Target, NIPSNAP domain-containing protein from Pseudoxanthomonas: MTITARFTYRIQPGRMDEFVAKLKAAADARFNSAVMPQAFRFYVDALPGQDADIVILDIDYASLADFGARTDFEQNNPEWAALWGPQPDAPEQLLGVDILKSINPFA
Starting antibody, heavy-chain and light-chain variable domains, each numbered straight along the chain as shown: VH: QVQLQESGPGLVKPSETLSLTCTVSGYSISDSPLLGWIRQPPGKGLEWIGSIAVSGSTDYNPSLKTRVTISVDTSKNQFSLKLSSVTAADTAVYYCARGQMAEVDGEFRTNYVLDIWGQGTMVTVSS VL: QSALTQPPSASGSPGQSVTISCTGTSSDIGGYNGVSWYQQHPGKAPKLMIYEVSERASGVPDRFSGSKSGNTASLTVSGLQAEDEADYYCSSRKNGMTYVFGGGTKLTVL

The predicted pose of the binder on its target:
Amino acid sequence: MTITARFTYRIQPGRMDEFVAKLKAAADARFNSAVMPQAFRFYVDALPGQDADIVILDIDYASLADFGARTDFEQNNPEWAALWGPQPDAPEQLLGVDILKSINPFA
Amino acid sequence: QVQLQESGPGLVKPSETLSLTCTVSGYSISDSPLLGWIRQPPGKGLEWIGSIAVSGSTDYNPSLKTRVTISVDTSKNQFSLKLSSVTAADTAVYYCARGQMAEVDGEFRTNYVLDIWGQGTMVTVSS
Amino acid sequence: QSALTQPPSASGSPGQSVTISCTGTSSDIGGYNGVSWYQQHPGKAPKLMIYEVSERASGVPDRFSGSKSGNTASLTVSGLQAEDEADYYCSSRKNGMTYVFGGGTKLTVL
Repeated sequence: MTITARFTYRIQPGRMDEFVAKLKAAADARFNSAVMPQAFRFYVDALPGQDADIVILDIDYASLADFGARTDFEQNNPEWAALWGPQPDAPEQLLGVDILKSINPFA
Repeated sequence: QVQLQESGPGLVKPSETLSLTCTVSGYSISDSPLLGWIRQPPGKGLEWIGSIAVSGSTDYNPSLKTRVTISVDTSKNQFSLKLSSVTAADTAVYYCARGQMAEVDGEFRTNYVLDIWGQGTMVTVSS
Repeated sequence: QSALTQPPSASGSPGQSVTISCTGTSSDIGGYNGVSWYQQHPGKAPKLMIYEVSERASGVPDRFSGSKSGNTASLTVSGLQAEDEADYYCSSRKNGMTYVFGGGTKLTVL
């Protein structure tokens, strides 16, 4: 059962390039683990209104177990924590994380 | 326009070290998740030598691992290959290539794709 | 040392279709969708044609298509043209983060 972890961020005004640099740094092969996500996607509002500077990052995993295994790797990696851990002047503010599975209401 | 160009000596003596540089233009190698070296002996197929991430992390072909070193210099927008203790079997055309994350309909995959290659440079190992 | 097996040659007449196979294992083609196909004309660098099993690279005509079933990937060239005469290589992600190429297939247009 495919799982999607949805990360919702607010990006501080004028700091999108800094956040993009963090995303690129996170893609470096030094952060590869035995279990990797299958895919990921980025979204911004197509018609921004009051929610300007929101970025949604969806990450797909083959299972909840894979999501857990990858999360354990990230939590035990000091370089990952340095990149994404709580920082008072980060360009992003994490607003929430949703762990989702697909349904087919028309099946 | 992104271009990759291999450079280095075309002739190397047996037991010495083959040394090549790939210069990248039109693109910052700091933005690529992977950079690779591939070789092709005359009349034969492609052989992956190894890859390097911009952080310096490397993966090498197990058959070459003890003799190969790949490094990156982001300030010069270059990456390099050193292959030690060469023999005639190392005579080949050497290619550098850029690896990018695969993208399908706005979806990024965790597989890398060698989407842009250099023209290749012939290296002959001869006394 | 190649883990991927391709037929050494294939041929077809102009306008026909040709399929080139690439057989690996569950540790590469069967386990990952990181499967690509490259075209190489004599004296030229390889050119990416297909990635992620079936996606065409930019500028590649739709007569080139890719698929896989189990441990075997396939490249199909339909509407064969003289310019399609070249060597074709498959590649796959293997055992996590390493890569492997097939031995190559020489496609002849009769």
Every structure and binding effect described here is computed, read from how a structure prediction model rates the interface, and none is measured.

Does pairing heavy-chain R109P with light-chain R93K raise predicted binding?
Result: It doesn't; the model expects far weaker binding, so the template stays as it is. In the template, heavy-chain Arg109 (CDR-H3) rests against the target's Ala39, and light-chain Arg93 (CDR-L3) only grazes Met36. With both changes, the model no longer settles on a placement. Proline may stiffen the loop, but the pair can't be separated.

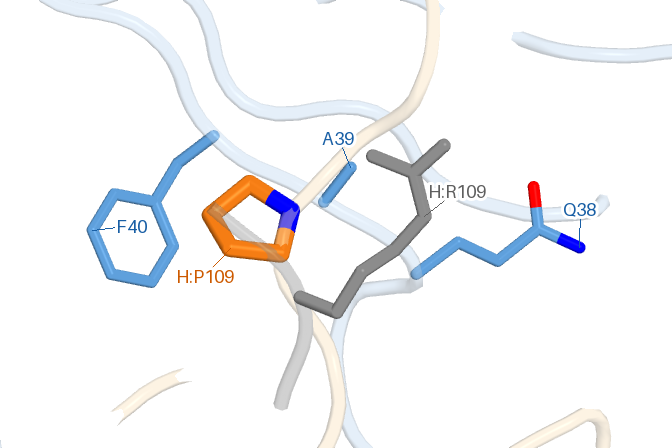
Heavy-chain R109P laid onto the earlier design's pose, old side chain gray and new one orange, near the target's Gln38, Ala39 and Phe40 in blue. Here and below, any dashes link polar atoms that lie close in one sampled model; the text follows the consensus of the predictions, so the two can differ.

Would you estimate that heavy-chain G106D plus E107Q improves, impairs or maintains binding?
Result: Likely impairs, and by a lot; the template is kept. Both residues sit in CDR-H3. Gly106 lightly meets the target's Phe40 and Arg41, while Glu107 forms a salt bridge with Arg41 but also lies near Asp60, a like charge. The new design has no dependable pose. Gln107 gives up the charge that pairs with Arg41, and Asp106 adds bulk beside it; either could matter.

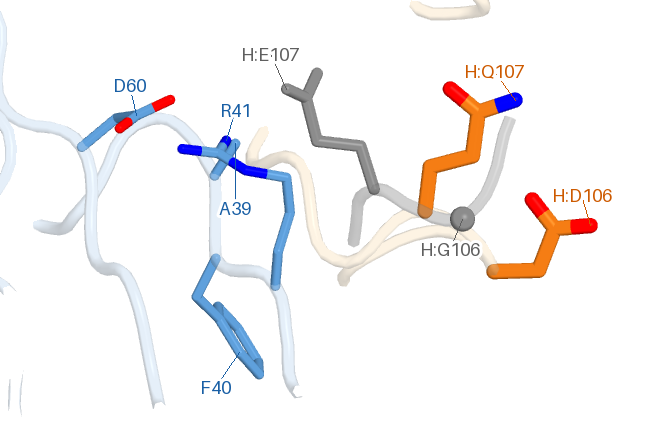
Heavy-chain G106D and E107Q near the target's Phe40, Arg41 and Asp60.

Can you tell me, please, whether predicted binding gets better or worse with heavy-chain S55R and S57Y together?
Result: Worse, most likely, and far worse; neither change is carried forward. In CDR-H2, Ser55 hydrogen-bonds to the target's Asp28 through both its backbone and its side chain, and both serines lie against Arg30. The model can't place the changed design reliably. Crowding is a reasonable guess, since two small side chains become large ones.

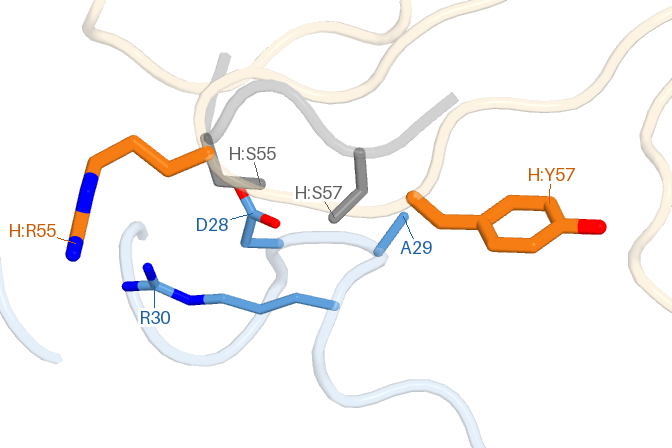
Heavy-chain S55R and S57Y laid onto the earlier design's pose, near the target's Asp28, Ala29 and Arg30.

Would heavy-chain S55Y with G106F hurt how this binder sticks to the target?
Result: Yes, it's predicted to hurt badly, and the template is unchanged. Ser55 starts with its Asp28 hydrogen bonds and Arg30 contact, Gly106 with its light touch on Phe40 and Arg41. Both become bulky aromatics, and the predicted pose becomes unreliable. Lack of room at one or both positions would fit, though the design can't say which.

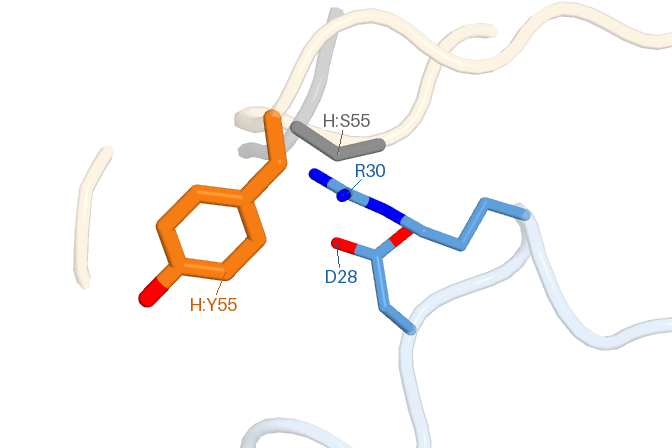
Heavy-chain S55Y near the target's Asp28 and Arg30.

Does heavy-chain F108L, joined by light-chain R93K, raise predicted binding?
Result: It doesn't; it is predicted to lower it, though less drastically than a collapse, and the template stands. Phe108 (CDR-H3) shares a backbone-to-backbone hydrogen bond with the target's Phe40 and lies against Phe40 and Phe42. Light-chain Arg93 still just grazes Met36. No trustworthy pose emerges for the pair, so the contacts don't show whether Leu108, Lys93 or both are to blame.

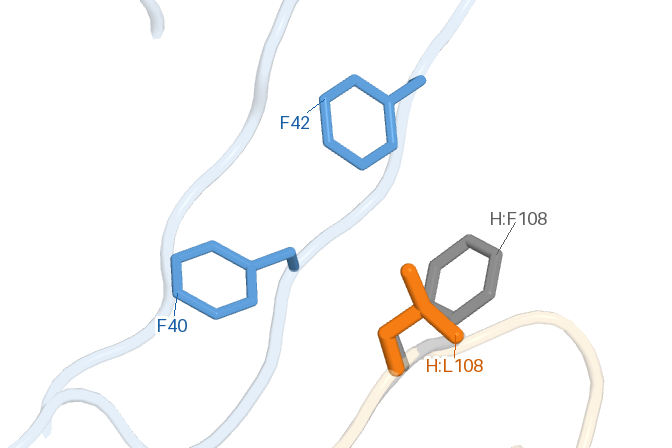
Heavy-chain F108L near the target's Phe40 and Phe42.

Would you estimate that heavy-chain T110G improves, impairs or maintains binding?
Result: Likely impairs, severely, so Thr110 stays. This CDR-H3 side chain hydrogen-bonds to the backbone of the target's Pro37 and covers Met36 and Pro37. Glycine has no side chain to do either job, which probably explains why the model loses its hold on the pose. As the only change, it carries the result alone.

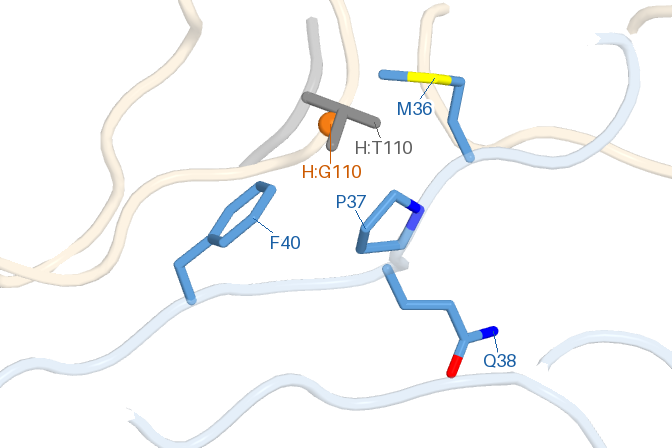
Heavy-chain T110G near the target's Met36, Pro37, Gln38 and Phe40.

Can you tell me, please, whether predicted binding gets better or worse with heavy-chain V54R?
Result: Better, most likely, and V54R joins the template. Val54 (CDR-H2) has only slight contact with the target's Asp28; Arg54 makes a hydrogen bond to Asp28 through its backbone. Its positive charge may also suit that acidic neighbor, though no salt bridge is seen. The gain comes even though heavy-chain Asp31 loses its salt bridge with Lys24.

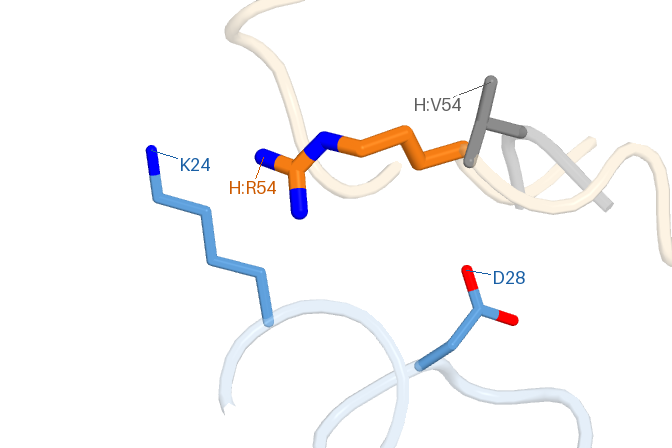
Heavy-chain V54R near the target's Lys24 and Asp28.

Would heavy-chain R109E with light-chain Y32S hurt how this binder sticks to the target?
Result: Yes, it's predicted to hurt greatly; the template keeps both original residues. Arg109 sits against the target's Ala39, and light-chain Tyr32 (CDR-L1) hydrogen-bonds through its side chain to the backbone of Ala34. The changed design has no settled pose. Serine is much shorter than tyrosine and may not reach Ala34, but the charge reversal at 109 could contribute too.

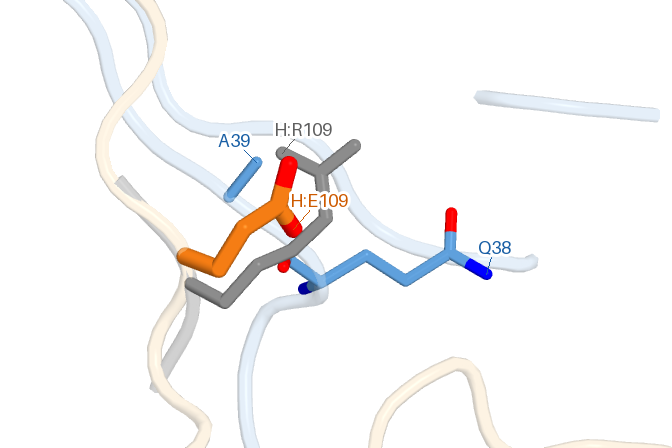
Heavy-chain R109E near the target's Gln38 and Ala39.

Does heavy-chain A53R raise predicted binding?
Result: It doesn't; predicted binding drops sharply, and Ala53 remains. This small CDR-H2 residue sits lightly by the target's Asp28 and Ala29. With arginine there, the model finds no convincing placement. The likeliest reason is size: a long side chain replaces a tiny one at a close contact, even with an acid nearby.

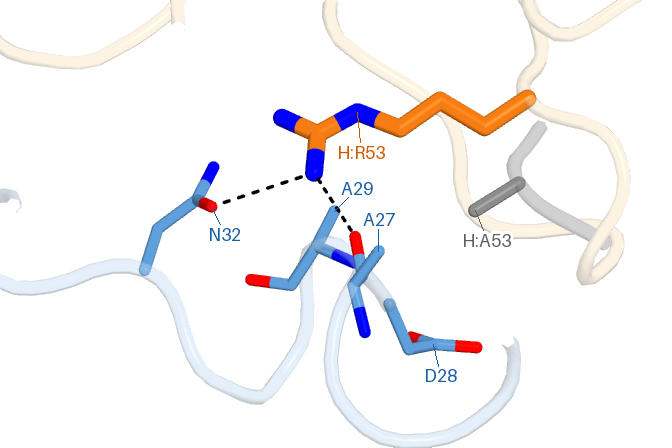
Heavy-chain A53R near the target's Ala27, Asp28, Ala29 and Asn32.

Would you estimate that heavy-chain L34P plus E107Y improves, impairs or maintains binding?
Result: Likely impairs, heavily, so the template doesn't move. Leu34 (CDR-H1) has a faint contact with the target's Ala29; Glu107 has its salt bridge with Arg41 and its uneasy closeness to Asp60. The pose becomes uncertain. Proline could disturb the first loop and tyrosine could crowd the third, but nothing here separates them.

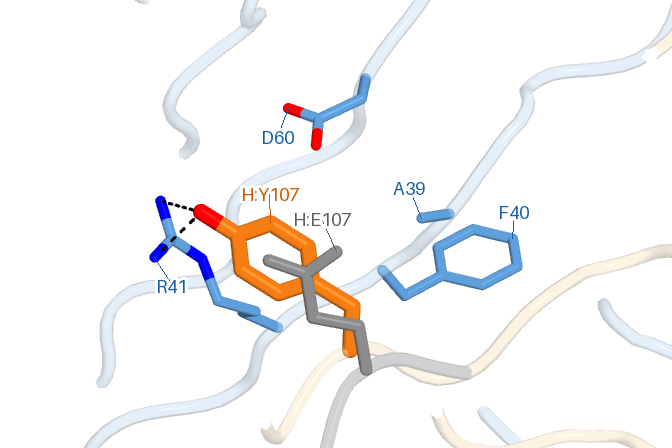
Heavy-chain E107Y near the target's Ala39, Phe40, Arg41 and Asp60.

Can you tell me, please, whether predicted binding gets better or worse with heavy-chain E107S and F108I together?
Result: Better, most likely, and by a wide margin; both changes enter the template. Ser107 swaps the salt bridge for a hydrogen bond to the target's Arg41. Ile108 keeps the backbone pairing with Phe40 and the contact with its side chain, but leaves Phe42. Thr110 gains a backbone-to-backbone hydrogen bond with Gln38, while contacts from Arg109 to Ala39 and from Thr110 to Met36 disappear. Moving a negative charge away from Asp60 may help, but E107Q did that too in a losing pair, so the credit stays shared.

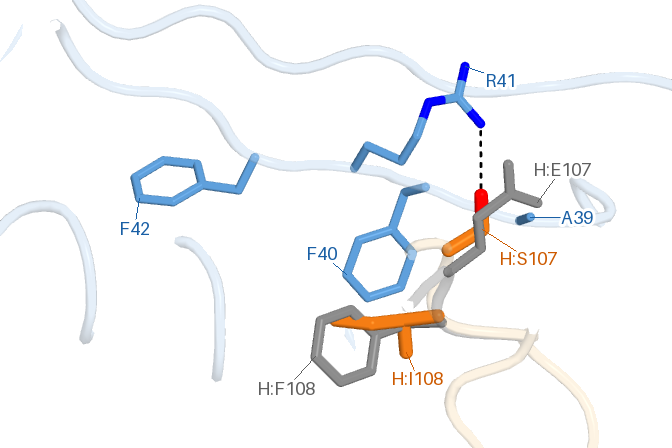
Heavy-chain E107S and F108I near the target's Ala39, Phe40, Arg41 and Phe42.

Would heavy-chain Y112G hurt how this binder sticks to the target?
Result: Yes, it's predicted to hurt a great deal, and Tyr112 stays. This CDR-H3 tyrosine covers the target's Ala29; glycine makes no lasting contact. Light-chain Met97 moves onto Ala29, but Arg54 loses its backbone hydrogen bond to Asp28. The loss of a large aromatic surface is the probable cause.

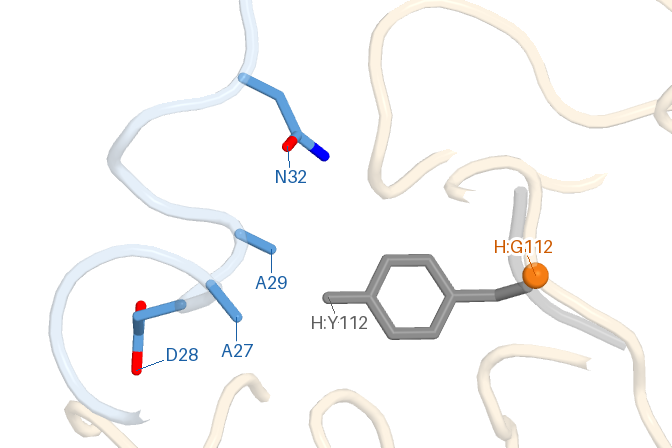
Heavy-chain Y112G near the target's Ala27, Asp28, Ala29 and Asn32.

Does light-chain R93Q raise predicted binding?
Result: It doesn't; it is predicted to lower it, and Arg93 is retained. In the current template Arg93 lies against the target's Met36. Gln93 makes no steady contact, perhaps because it is shorter. Tyr32 also loses its hydrogen bond to the Ala34 backbone, and a new contact between light-chain Met97 and Ala29 doesn't make up for it.

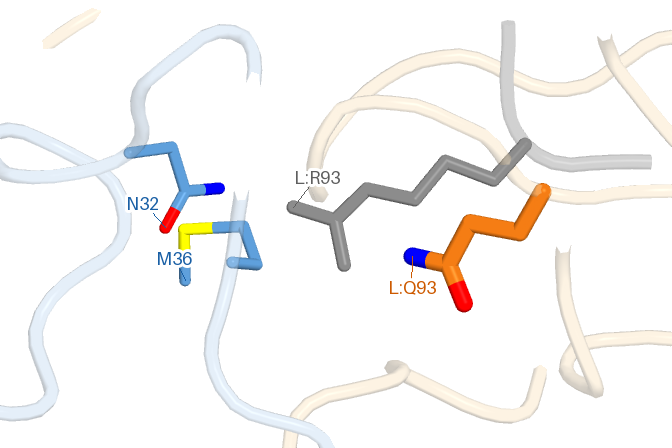
Light-chain R93Q near the target's Asn32 and Met36.

Would you estimate that heavy-chain T110G, now on the updated template, improves, impairs or maintains binding?
Result: Likely impairs, by a large amount, so the threonine is kept. Thr110 now hydrogen-bonds to the Pro37 backbone, touches Pro37 and Phe40, and pairs backbone-to-backbone with Gln38. With glycine the pose is no longer dependable. The missing side chain is again the simplest explanation.

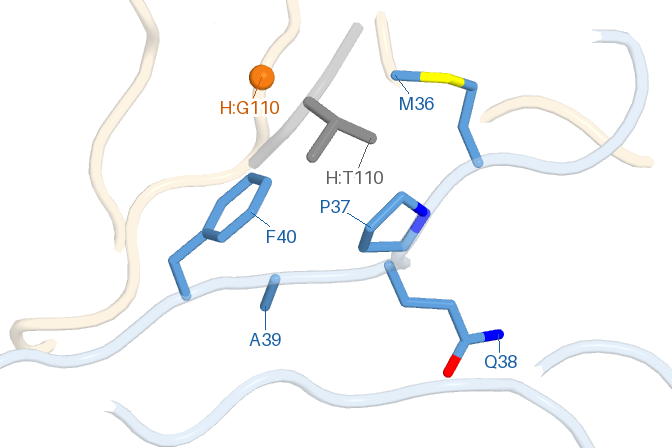
Heavy-chain T110G on the updated template, near the target's Met36, Pro37, Gln38, Ala39 and Phe40.

Can you tell me, please, whether predicted binding gets better or worse with heavy-chain S55N and G106I together?
Result: Worse, most likely, and far worse; the template is final as it stands. Ser55 holds Asp28 and touches Arg30, and Gly106 only skims Arg41. The model can't commit to a pose for the pair. Asparagine is polar and only modestly larger than serine, so the bulk added at Gly106 is one suspect, but not a proven one.

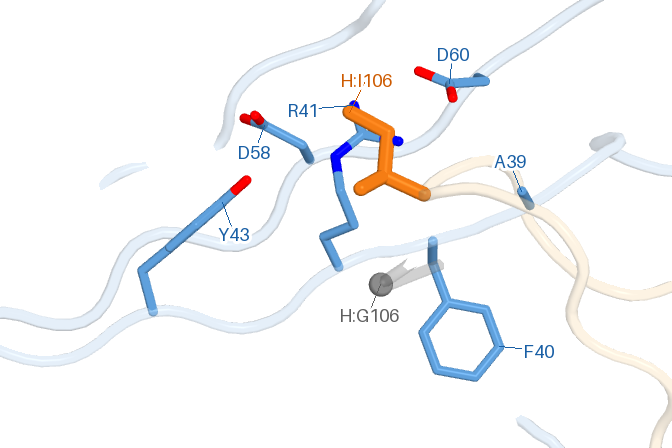
Heavy-chain G106I laid onto the earlier design's pose, near the target's Phe40, Arg41, Tyr43 and Asp60.

The best design, predicted to bind far better than the start, carries heavy-chain V54R, E107S and F108I: VH: QVQLQESGPGLVKPSETLSLTCTVSGYSISDSPLLGWIRQPPGKGLEWIGSIARSGSTDYNPSLKTRVTISVDTSKNQFSLKLSSVTAADTAVYYCARGQMAEVDGSIRTNYVLDIWGQGTMVTVSS VL: QSALTQPPSASGSPGQSVTISCTGTSSDIGGYNGVSWYQQHPGKAPKLMIYEVSERASGVPDRFSGSKSGNTASLTVSGLQAEDEADYYCSSRKNGMTYVFGGGTKLTVL

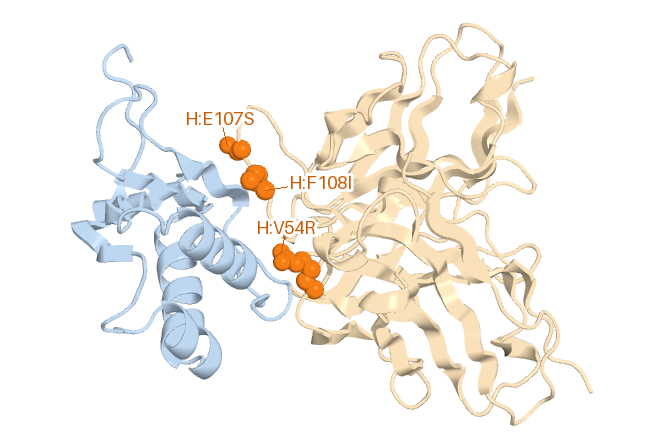
The whole final complex, target pale blue and binder pale orange, with the changed side chains as orange spheres.

What does this target want from a binder? The predictions favor a snug heavy chain with small residues where it comes close. In CDR-H2, that means alanine at 53, arginine at 54 and serine at 55, the last two holding Asp28. Larger residues at 55 always fail, though always alongside another change. In CDR-H3, glycine at 106 looks best left alone, with the same caution. Position 107 favors a small polar partner for Arg41, and 108 a greasy isoleucine against Phe40, but those two are only tested together. Threonine at 110 and tyrosine at 112 are the clearest needs: each fails when cut to glycine on its own. On the light chain, keep Arg93 beside Met36 and, more tentatively, Tyr32 by Ala34. Avoid bulk at 53, and don't assume a salt bridge is essential: the best design does without those to Lys24 and Arg41.